Designing a minibinder for a helical face of 4-oxalocrotonate tautomerase

This site on 4-oxalocrotonate tautomerase, from Pseudomonadota, mixes small and nonpolar side chains with charged ones along a helical surface. A binder has to cover the nonpolar patches without leaving the neighboring charges cut off from both water and partners.

The target sequence is: MPFIDVKVAGRPLEPQQVAHLQKGVTALMAEVLGKVGPLVGVLVEQVPLAAWSVGGEPVRRVAQVDAIVSAGTNTPEQKARFIAETAQLLRSVLGPELSEICYVVVHEVPKDSWGYDGLTQARRAQEAARR

The starting design, an 89-residue minibinder, is: MRRRKLSKEEQRALVKELLDELERRIEANGGELDEEAAKAVFEDAFVNHGINVYIFYYHLHRKFPLDVIIIFDKLMDEALARGEEYFYQ

A model of the two together, with the target as the first chain:
């Protein structure tokens, strides 16, 4: 159900680092936010460092995480844990050069405004309740 | 060997115990990862106890550096190629 975009800039990532981000974020979505792990989509984007700034200045290593979840499915405590532990994961994979100004955003989307395979999350919830 | 499906709390406790033992094996091996030890942990977690993959990886990533994690990634890829399924429960 959730989708996560991980943008990274700096030294190119080795394949093992990409996999580590993908599996690590998926595990966080499942264990911390209680999402269905097999349905978690993750895209890791490696973007040009020159396209990124913090405070109008160049940085050596930076990332951003955008996670999409259905509104009303997570507590403030779960979201705070996710933000903190995702930052720990980013630091562990990307190293000490990682900027402190790396945002982790939980986008809470109304269930009728997103979905997968042609059905809204609202429709999927209705179908699950009838079965 | 396996008598019943473990609850998620039981799985979390077992994973912590298995990973603590792996850490002791690495320390006993002079800090070098013993791939046989990692394989034994993987088999005990997934084959013997059917541990949820997201519980396992959550604790793995929090305890070990990338070079340990890569071994488990390789073992997982091999298991998936054999058609083994690991599901959120």
């Amino acid at each position: 159900m959730p989708f996560i975009d991980v943008k990274v800039a700096g030294r190119p990532l080795e394949p093992q680092q990409v996999a580590h981000l993908q599996k690590g974020v998926t595990a966080l979505m499942a264990e911390v936010l209680g999402k269905v792990g097999p349905l978690v989509g993750v895209l890791v984007e490696q973007v040009p460092l020159a396209a990124w700034s913090v405070g109008g200045e160049p940085v050596r290593r930076v990332a951003q995480v955008d996670a999409i979840v259905s509104a009303g499915t997570n507590t403030p405590e779960q979201k705070a844990r996710f933000i903190a532990e995702t930052a720990q994961l980013l630091r562990s994979v990307l190293g000490p050069e990682l900027s402190e100004i790396c945002y982790v955003v939980v986008h809470e989307v109304p269930k009728d405004s997103w979905g997968y395979d042609g059905l809204t999350q609202a429709r999927r919830a209705q179908e699950a309740a009838r079965r | 060997m396996r008598r019943r499906k473990l609850s998620k709390e039981e799985q979390r406790a077992l994973v912590k115990e298995l990973l603590d033992e792996l850490e002791r094996r690495i320390e006993a091996n002079g800090g070098e990862l013993d791939e046989e030890a990692a394989k034994a942990v993987f088999e005990d977690a997934f084959v013997n106890h059917g541990i949820n993959v997201y519980i396992f990886y959550y604790h793995l990533h929090r305890k070990f550096p990338l070079d340990v994690i890569i071994i488990f990634d390789k073992l997982m890829d091999e298991a998936l190629a054999r058609g083994e399924e690991y599901f959120y429960q």

All structures and binding outcomes here are computed, and none is measured. Each trial makes replacements in the template, meaning the best design so far. Replaced positions always belong to the binder, which meets the target mainly through its third and fourth helices.

Trial 1 makes Y to M at position 54 and I to A at position 70. Binder Y54, in helix 3, lies against target T26, A27, A30, G37 and P38 and hydrogen-bonds to the G37 backbone. Binder I70, in helix 4, touches target Q16. For this binder, the pair is predicted to hinder binding and is dropped. No reliable pose emerges. Losing the ring's broad coverage may matter, but either replacement could be responsible.

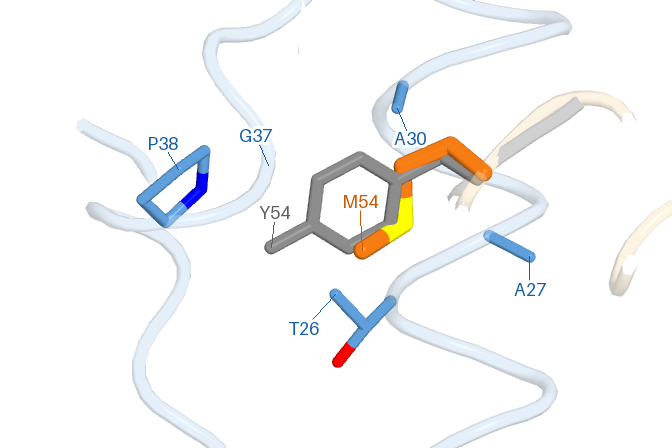
Y to M at position 54, with the old side chain gray, the new one orange, and target T26, A27, A30, G37 and P38 blue. The close-ups each come from a single predicted structure, whose polar contacts are dashed; the text counts only contacts that most of the models share.

Trial 2 makes H to M at position 61 and I to Y at position 69. The histidine, in helix 3, touches target H20, K23 and G24, and the isoleucine, in helix 4, touches H20. The variant behaves as an improved binder in the model and becomes the template. M61 meets target G24 and L28, while Y69 spans target H20 and K23. Methionine plausibly suits the nonpolar L28, though this trial cannot divide the credit.

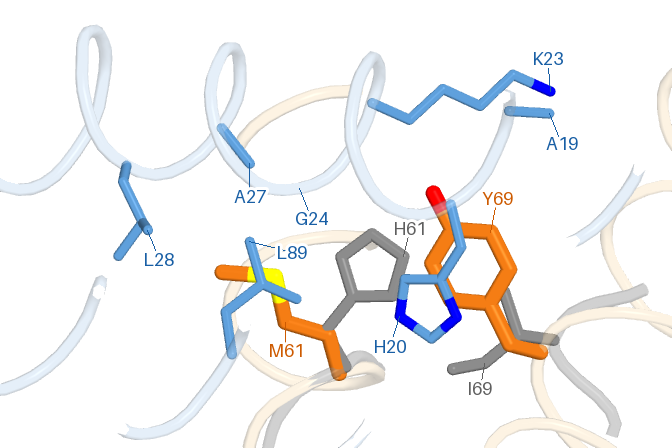
H to M at position 61 and I to Y at position 69, near target H20, K23, G24 and L28.

Trial 3 makes Y to N at position 54, over the target's T26 to P38 patch, and M to F at position 61, against target G24 and L28. The pair is predicted to roughly preserve affinity, and the template stays. N54 keeps only target A27 and A30, while F61 meets target H20, K23 and G24. Either the tyrosine is dispensable here or the phenylalanine offsets its loss.

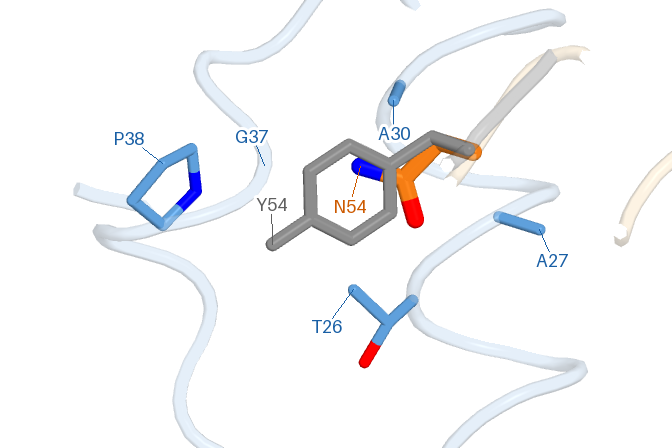
Y to N at position 54, near target A27, A30 and P38.

Trial 4 makes I to R at position 55 and R to N at position 62, both in helix 3. The isoleucine rests on target E31, while the arginine forms a salt bridge with target E85 and a hydrogen bond with Q88. The pair is computed to be about binding-neutral and is not kept. R55 adds a salt bridge to target E31 and N62 only grazes target E85, so one charge pair may substitute for another.

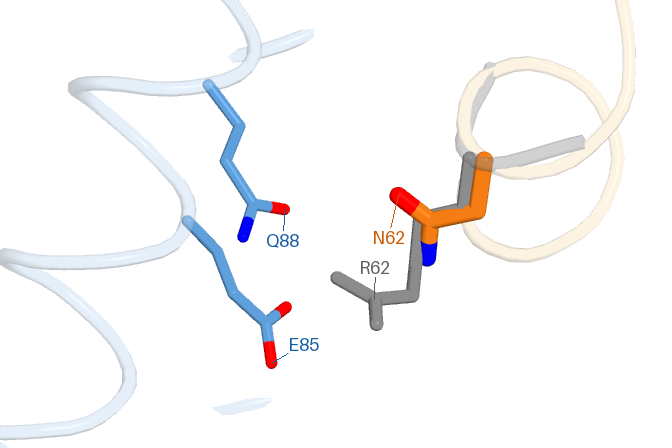
R to N at position 62, beside target E85 and Q88.

Trial 5 makes Y to F at position 58 in helix 3. This tyrosine contacts target L28, E31, V32 and E85 and hydrogen-bonds to R81 and E85. The variant is modelled as a compromised binder and is discarded. Its pose is uncertain, but only the hydroxyl is removed, which suggests that those hydrogen bonds help anchor the ring.

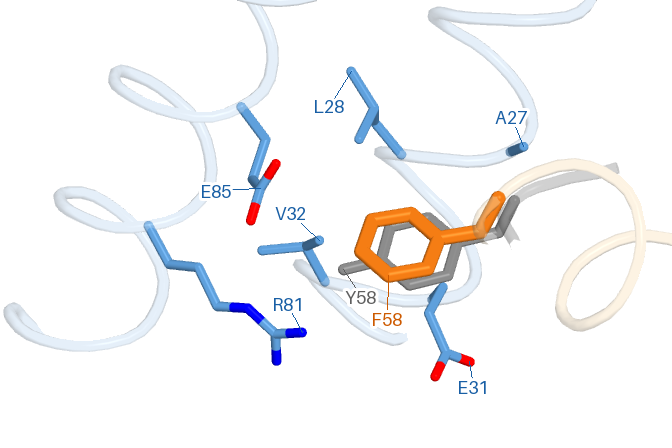
Y to F at position 58, among target L28, E31, R81 and E85.

Trial 6 makes R to L at position 12 and I to L at position 70. The arginine, in helix 1, forms a salt bridge with target E31, and the isoleucine touches target Q16. The pair is predicted to reduce affinity greatly, so the template stands. The model cannot place this variant with confidence. Leucine cannot pair with a charge, a likely cost, although the altered shape at position 70 may contribute.

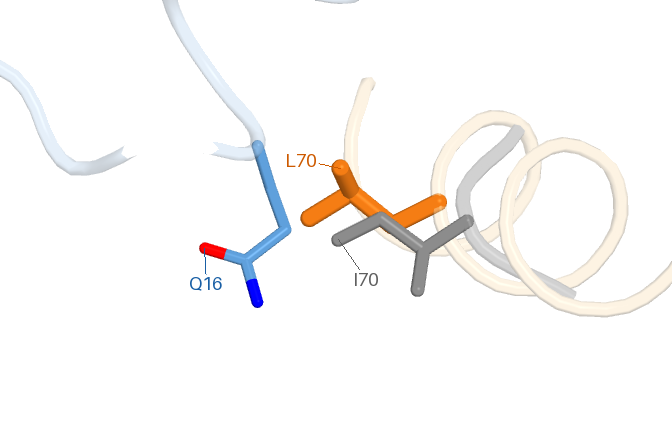
I to L at position 70, beside target Q16.

Trial 7 makes Y to R at position 58, the hydrogen-bond partner of target R81 and E85, and I to F at position 70, against target Q16. These replacements are expected to hinder binding severely and are dropped. There is no dependable pose to inspect. Arginine may fit poorly near the target's nonpolar L28 and positive R81, but its effect is not isolated.

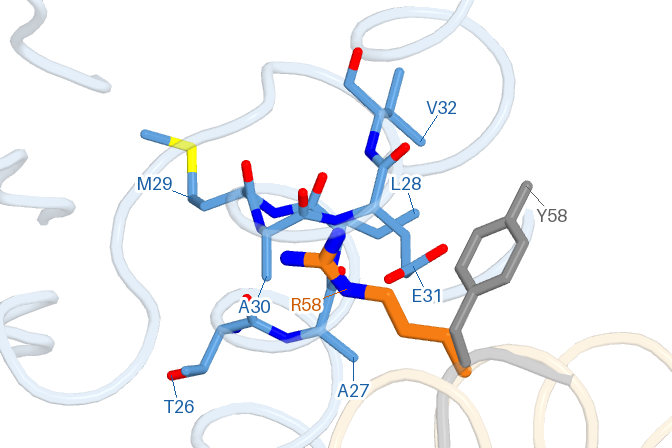
Y to R at position 58, overlaid on the template's pose near target L28, E31 and V32.

Trial 8 makes Y to Q at position 69 and L to K at position 80. The tyrosine touches target H20 and K23, while the leucine, also in helix 4, has no lasting target contact. The variant is modelled as roughly equivalent to the template, which stays. Q69 only brushes target H20 and K80 stays unengaged, suggesting that the ring's contacts bring little net benefit.

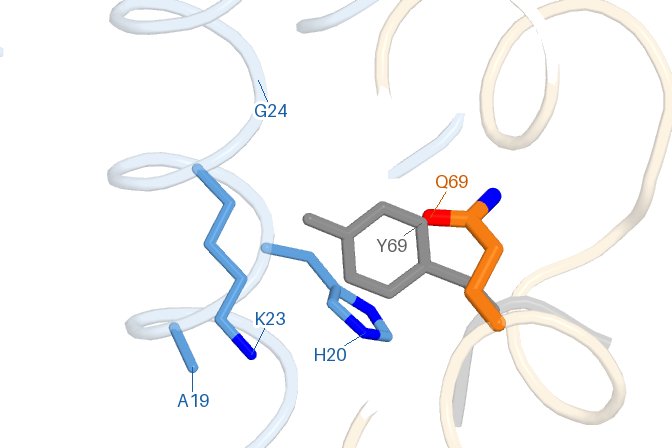
Y to Q at position 69, near target H20 and K23.

Trial 9 makes Y to I at position 69, exchanging the ring against target H20 and K23 for the starting residue. This is predicted to enhance affinity greatly and is carried forward. I69 touches target H20, and binder Y57 gains contact with target H20 and K23, including a hydrogen bond to H20. The two tyrosines may have competed for that surface. The template now differs from the start only by M61, which isolates that replacement as a predicted gain.

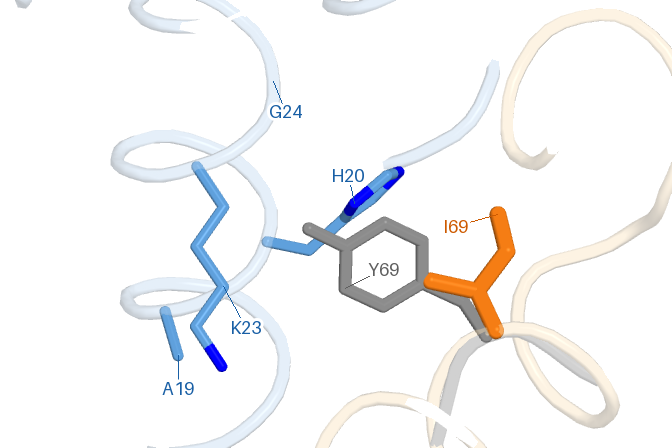
Y to I at position 69, near target A19, H20, K23 and G24.

Trial 10 makes R to K at position 62 and L to Y at position 75. The arginine engages target E85 and Q88, while the leucine, in helix 4, makes no consistent contact. The pair helps predicted binding and joins the template. K62 keeps the salt bridge and hydrogen bond, Y75 finds no steady partner, and binder L66 gains contact with target Q17. These small shifts do not clearly explain the gain.

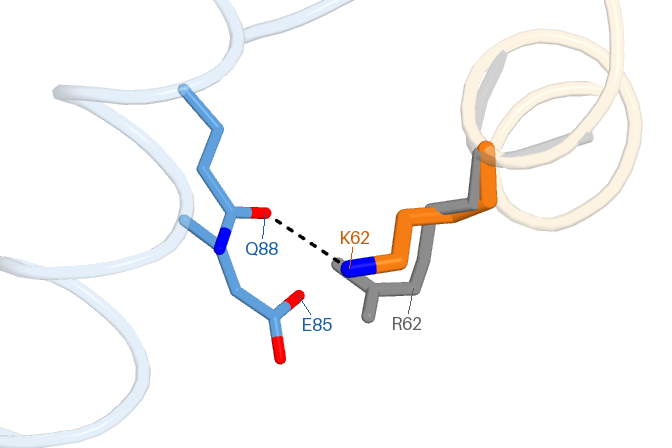
R to K at position 62, beside target E85 and Q88.

Trial 11 makes I to P at position 69 and D to S at position 73, both in helix 4. The isoleucine touches target H20, and the aspartate forms a salt bridge with target K23. The variant behaves as an improved binder in the model and becomes the template. P69 still touches target H20, S73 hydrogen-bonds to target K23, and binder M76 now meets that lysine, while L66 loses target Q17. Smaller side chains may let the helix settle more snugly.

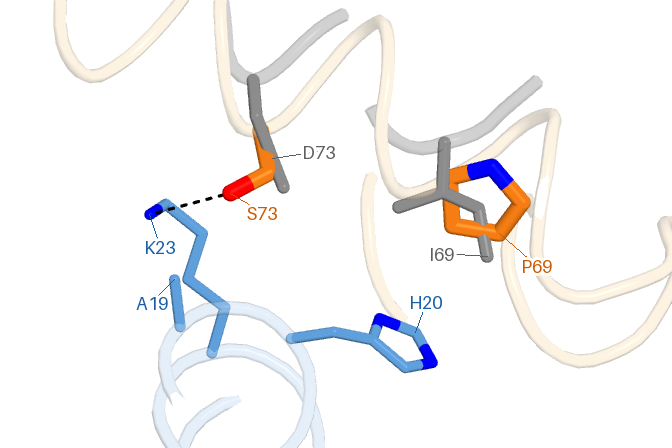
D to S at position 73 and I to P at position 69, near target A19, H20 and K23.

Trial 12 makes I to G at position 55 and Y to V at position 57. The isoleucine rests on target E31, while the tyrosine covers target H20, K23, G24 and A27 and hydrogen-bonds to H20. The pair is predicted to reduce affinity sharply and is rejected. No clear pose results. Both replacements remove contact surface, and glycine may also loosen helix 3.

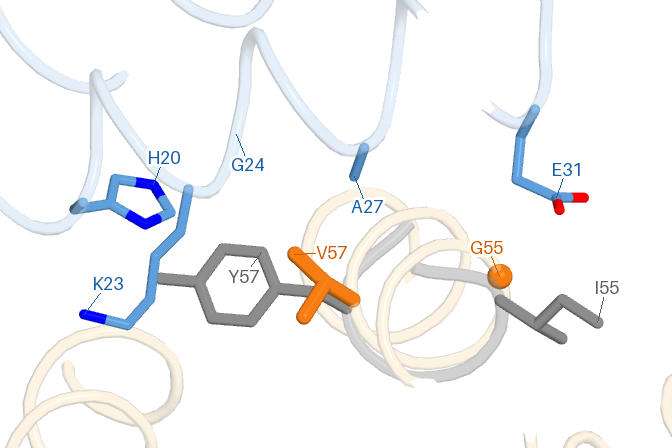
Y to V at position 57 and I to G at position 55, overlaid on the template's pose near target H20, K23 and E31.

Trial 13 makes Y to S at position 57, over the target's H20 to A27 stretch, and I to M at position 70, against target Q16. The pair strongly hinders modelled binding and is dropped. M70 retains target Q16, but S57 scarcely reaches target A27, and binder I55 and M76 lose their contacts. The missing ring is the likelier cause.

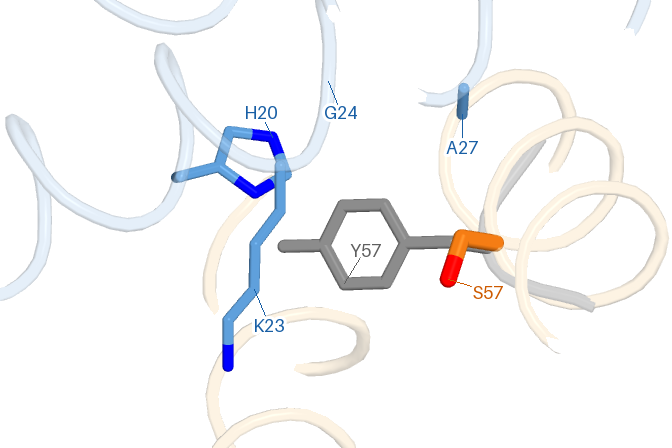
Y to S at position 57, near target H20, K23, G24 and A27.

Trial 14 makes Y to I at position 54, over the target's T26 to P38 patch, and P to I at position 69, against target H20. The variant is computed to be a compromised binder and is set aside. I69 keeps target H20, but I54 reaches only target A27 and G37. Binder Y58 gains target A27, while binder I55, Y57 and S73 each lose some packing, suggesting a shifted fit.

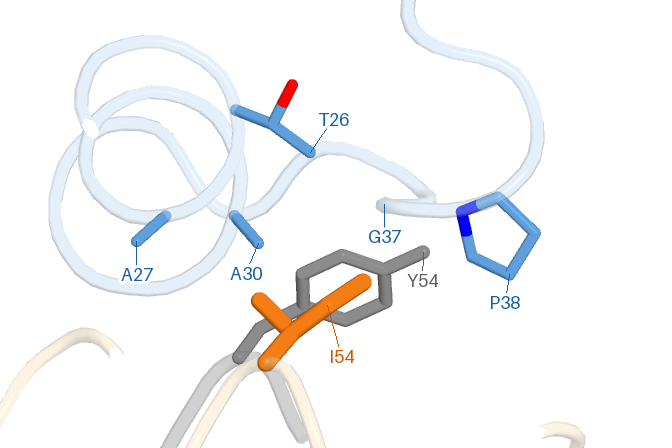
Y to I at position 54, near target A27, G37 and P38.

Trial 15 makes L to F at position 60 and K to R at position 62. The leucine, in helix 3, has no stable target contact, and the lysine pairs with target E85. The replacements are predicted to reduce affinity and are not kept. F60 stays unengaged, R62 contacts target E85 and Q88, and binder S73 loses its hydrogen bond to target K23. The cause is unclear and may be indirect.

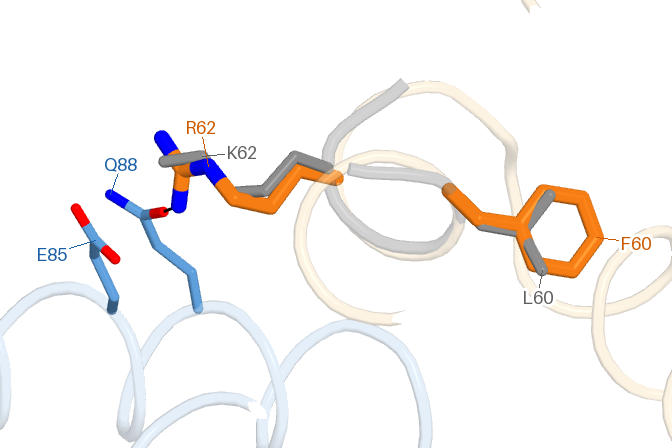
K to R at position 62 and L to F at position 60, with target E85 and Q88.

Trial 16 makes Y to V at position 54 and D to S at position 77. The tyrosine covers the target's T26 to P38 patch, and the aspartate, in helix 4, forms a salt bridge with target K23. The pair is expected to hinder binding greatly, so the template stays. V54 misses target G37 and P38, and S77 hardly reaches target K23. Both the shorter reach and the lost charge pair could contribute.

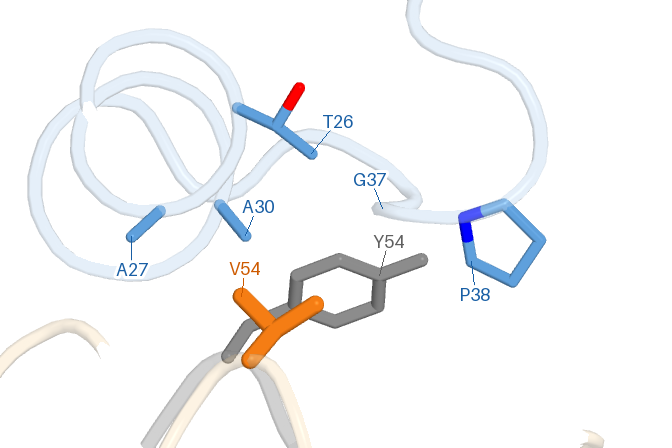
Y to V at position 54, near target T26, A30, G37 and P38.

Trial 17 makes I to M at position 55, against target E31, and K to G at position 62, the salt-bridge partner of target E85. The variant is modelled as about equivalent to the template and is not adopted. M55 keeps target E31, G62 has no lasting contact, binder I70 gains target H20, and binder Y54 loses target A27. The salt bridge appears dispensable, unless methionine compensates.

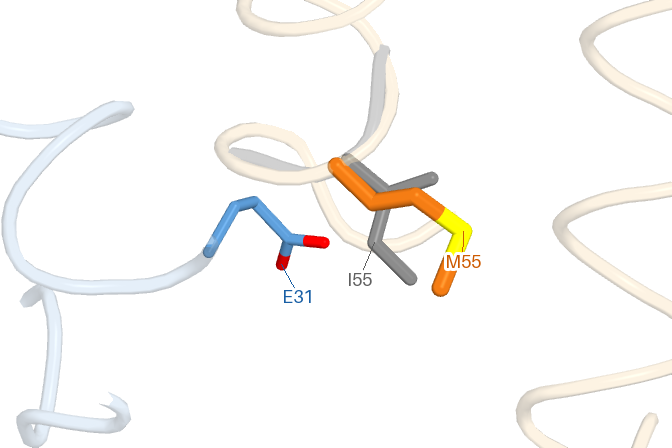
I to M at position 55, beside target E31.

The best design is the template from trial 11, carrying M61, K62, P69, S73 and Y75. It has a confidently modelled interface and is predicted to bind far better than the start.

Its sequence is: MRRRKLSKEEQRALVKELLDELERRIEANGGELDEEAAKAVFEDAFVNHGINVYIFYYHLMKKFPLDVPIIFSKYMDEALARGEEYFYQ

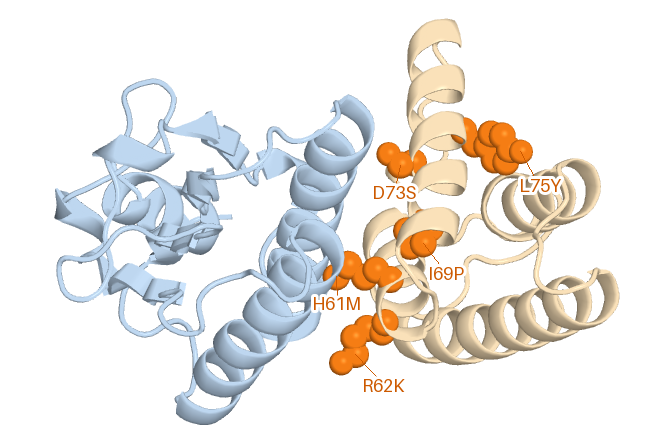
The final complex, with the target pale blue, the binder pale orange, and side chains that differ from the start as orange spheres.

The predictions favor an interface built around the tyrosines of binder helix 3. Y58 has the clearest support, with a hydroxyl that reaches target R81 and E85. Y57 covers target H20 to A27, and both variants that shrink it fare far worse. Y54 extends to target G37 and P38 and is the safer choice there, although asparagine is tolerated alongside F61. Position 61 favors nonpolar methionine over histidine, near target G24 and L28.

In helix 4, the predictions favor a compact isoleucine or proline at position 69 against target H20, with binder S73, M76 and the acidic D77 around target K23. Binder R12, paired with target E31, and I70, against target Q16, are worth retaining, though the evidence comes only from paired replacements. Position 62 appears permissive, and position 55 accepts long side chains that reach target E31. The things to avoid are tyrosine at position 69, loss of the hydroxyl at position 58, and small side chains at position 57.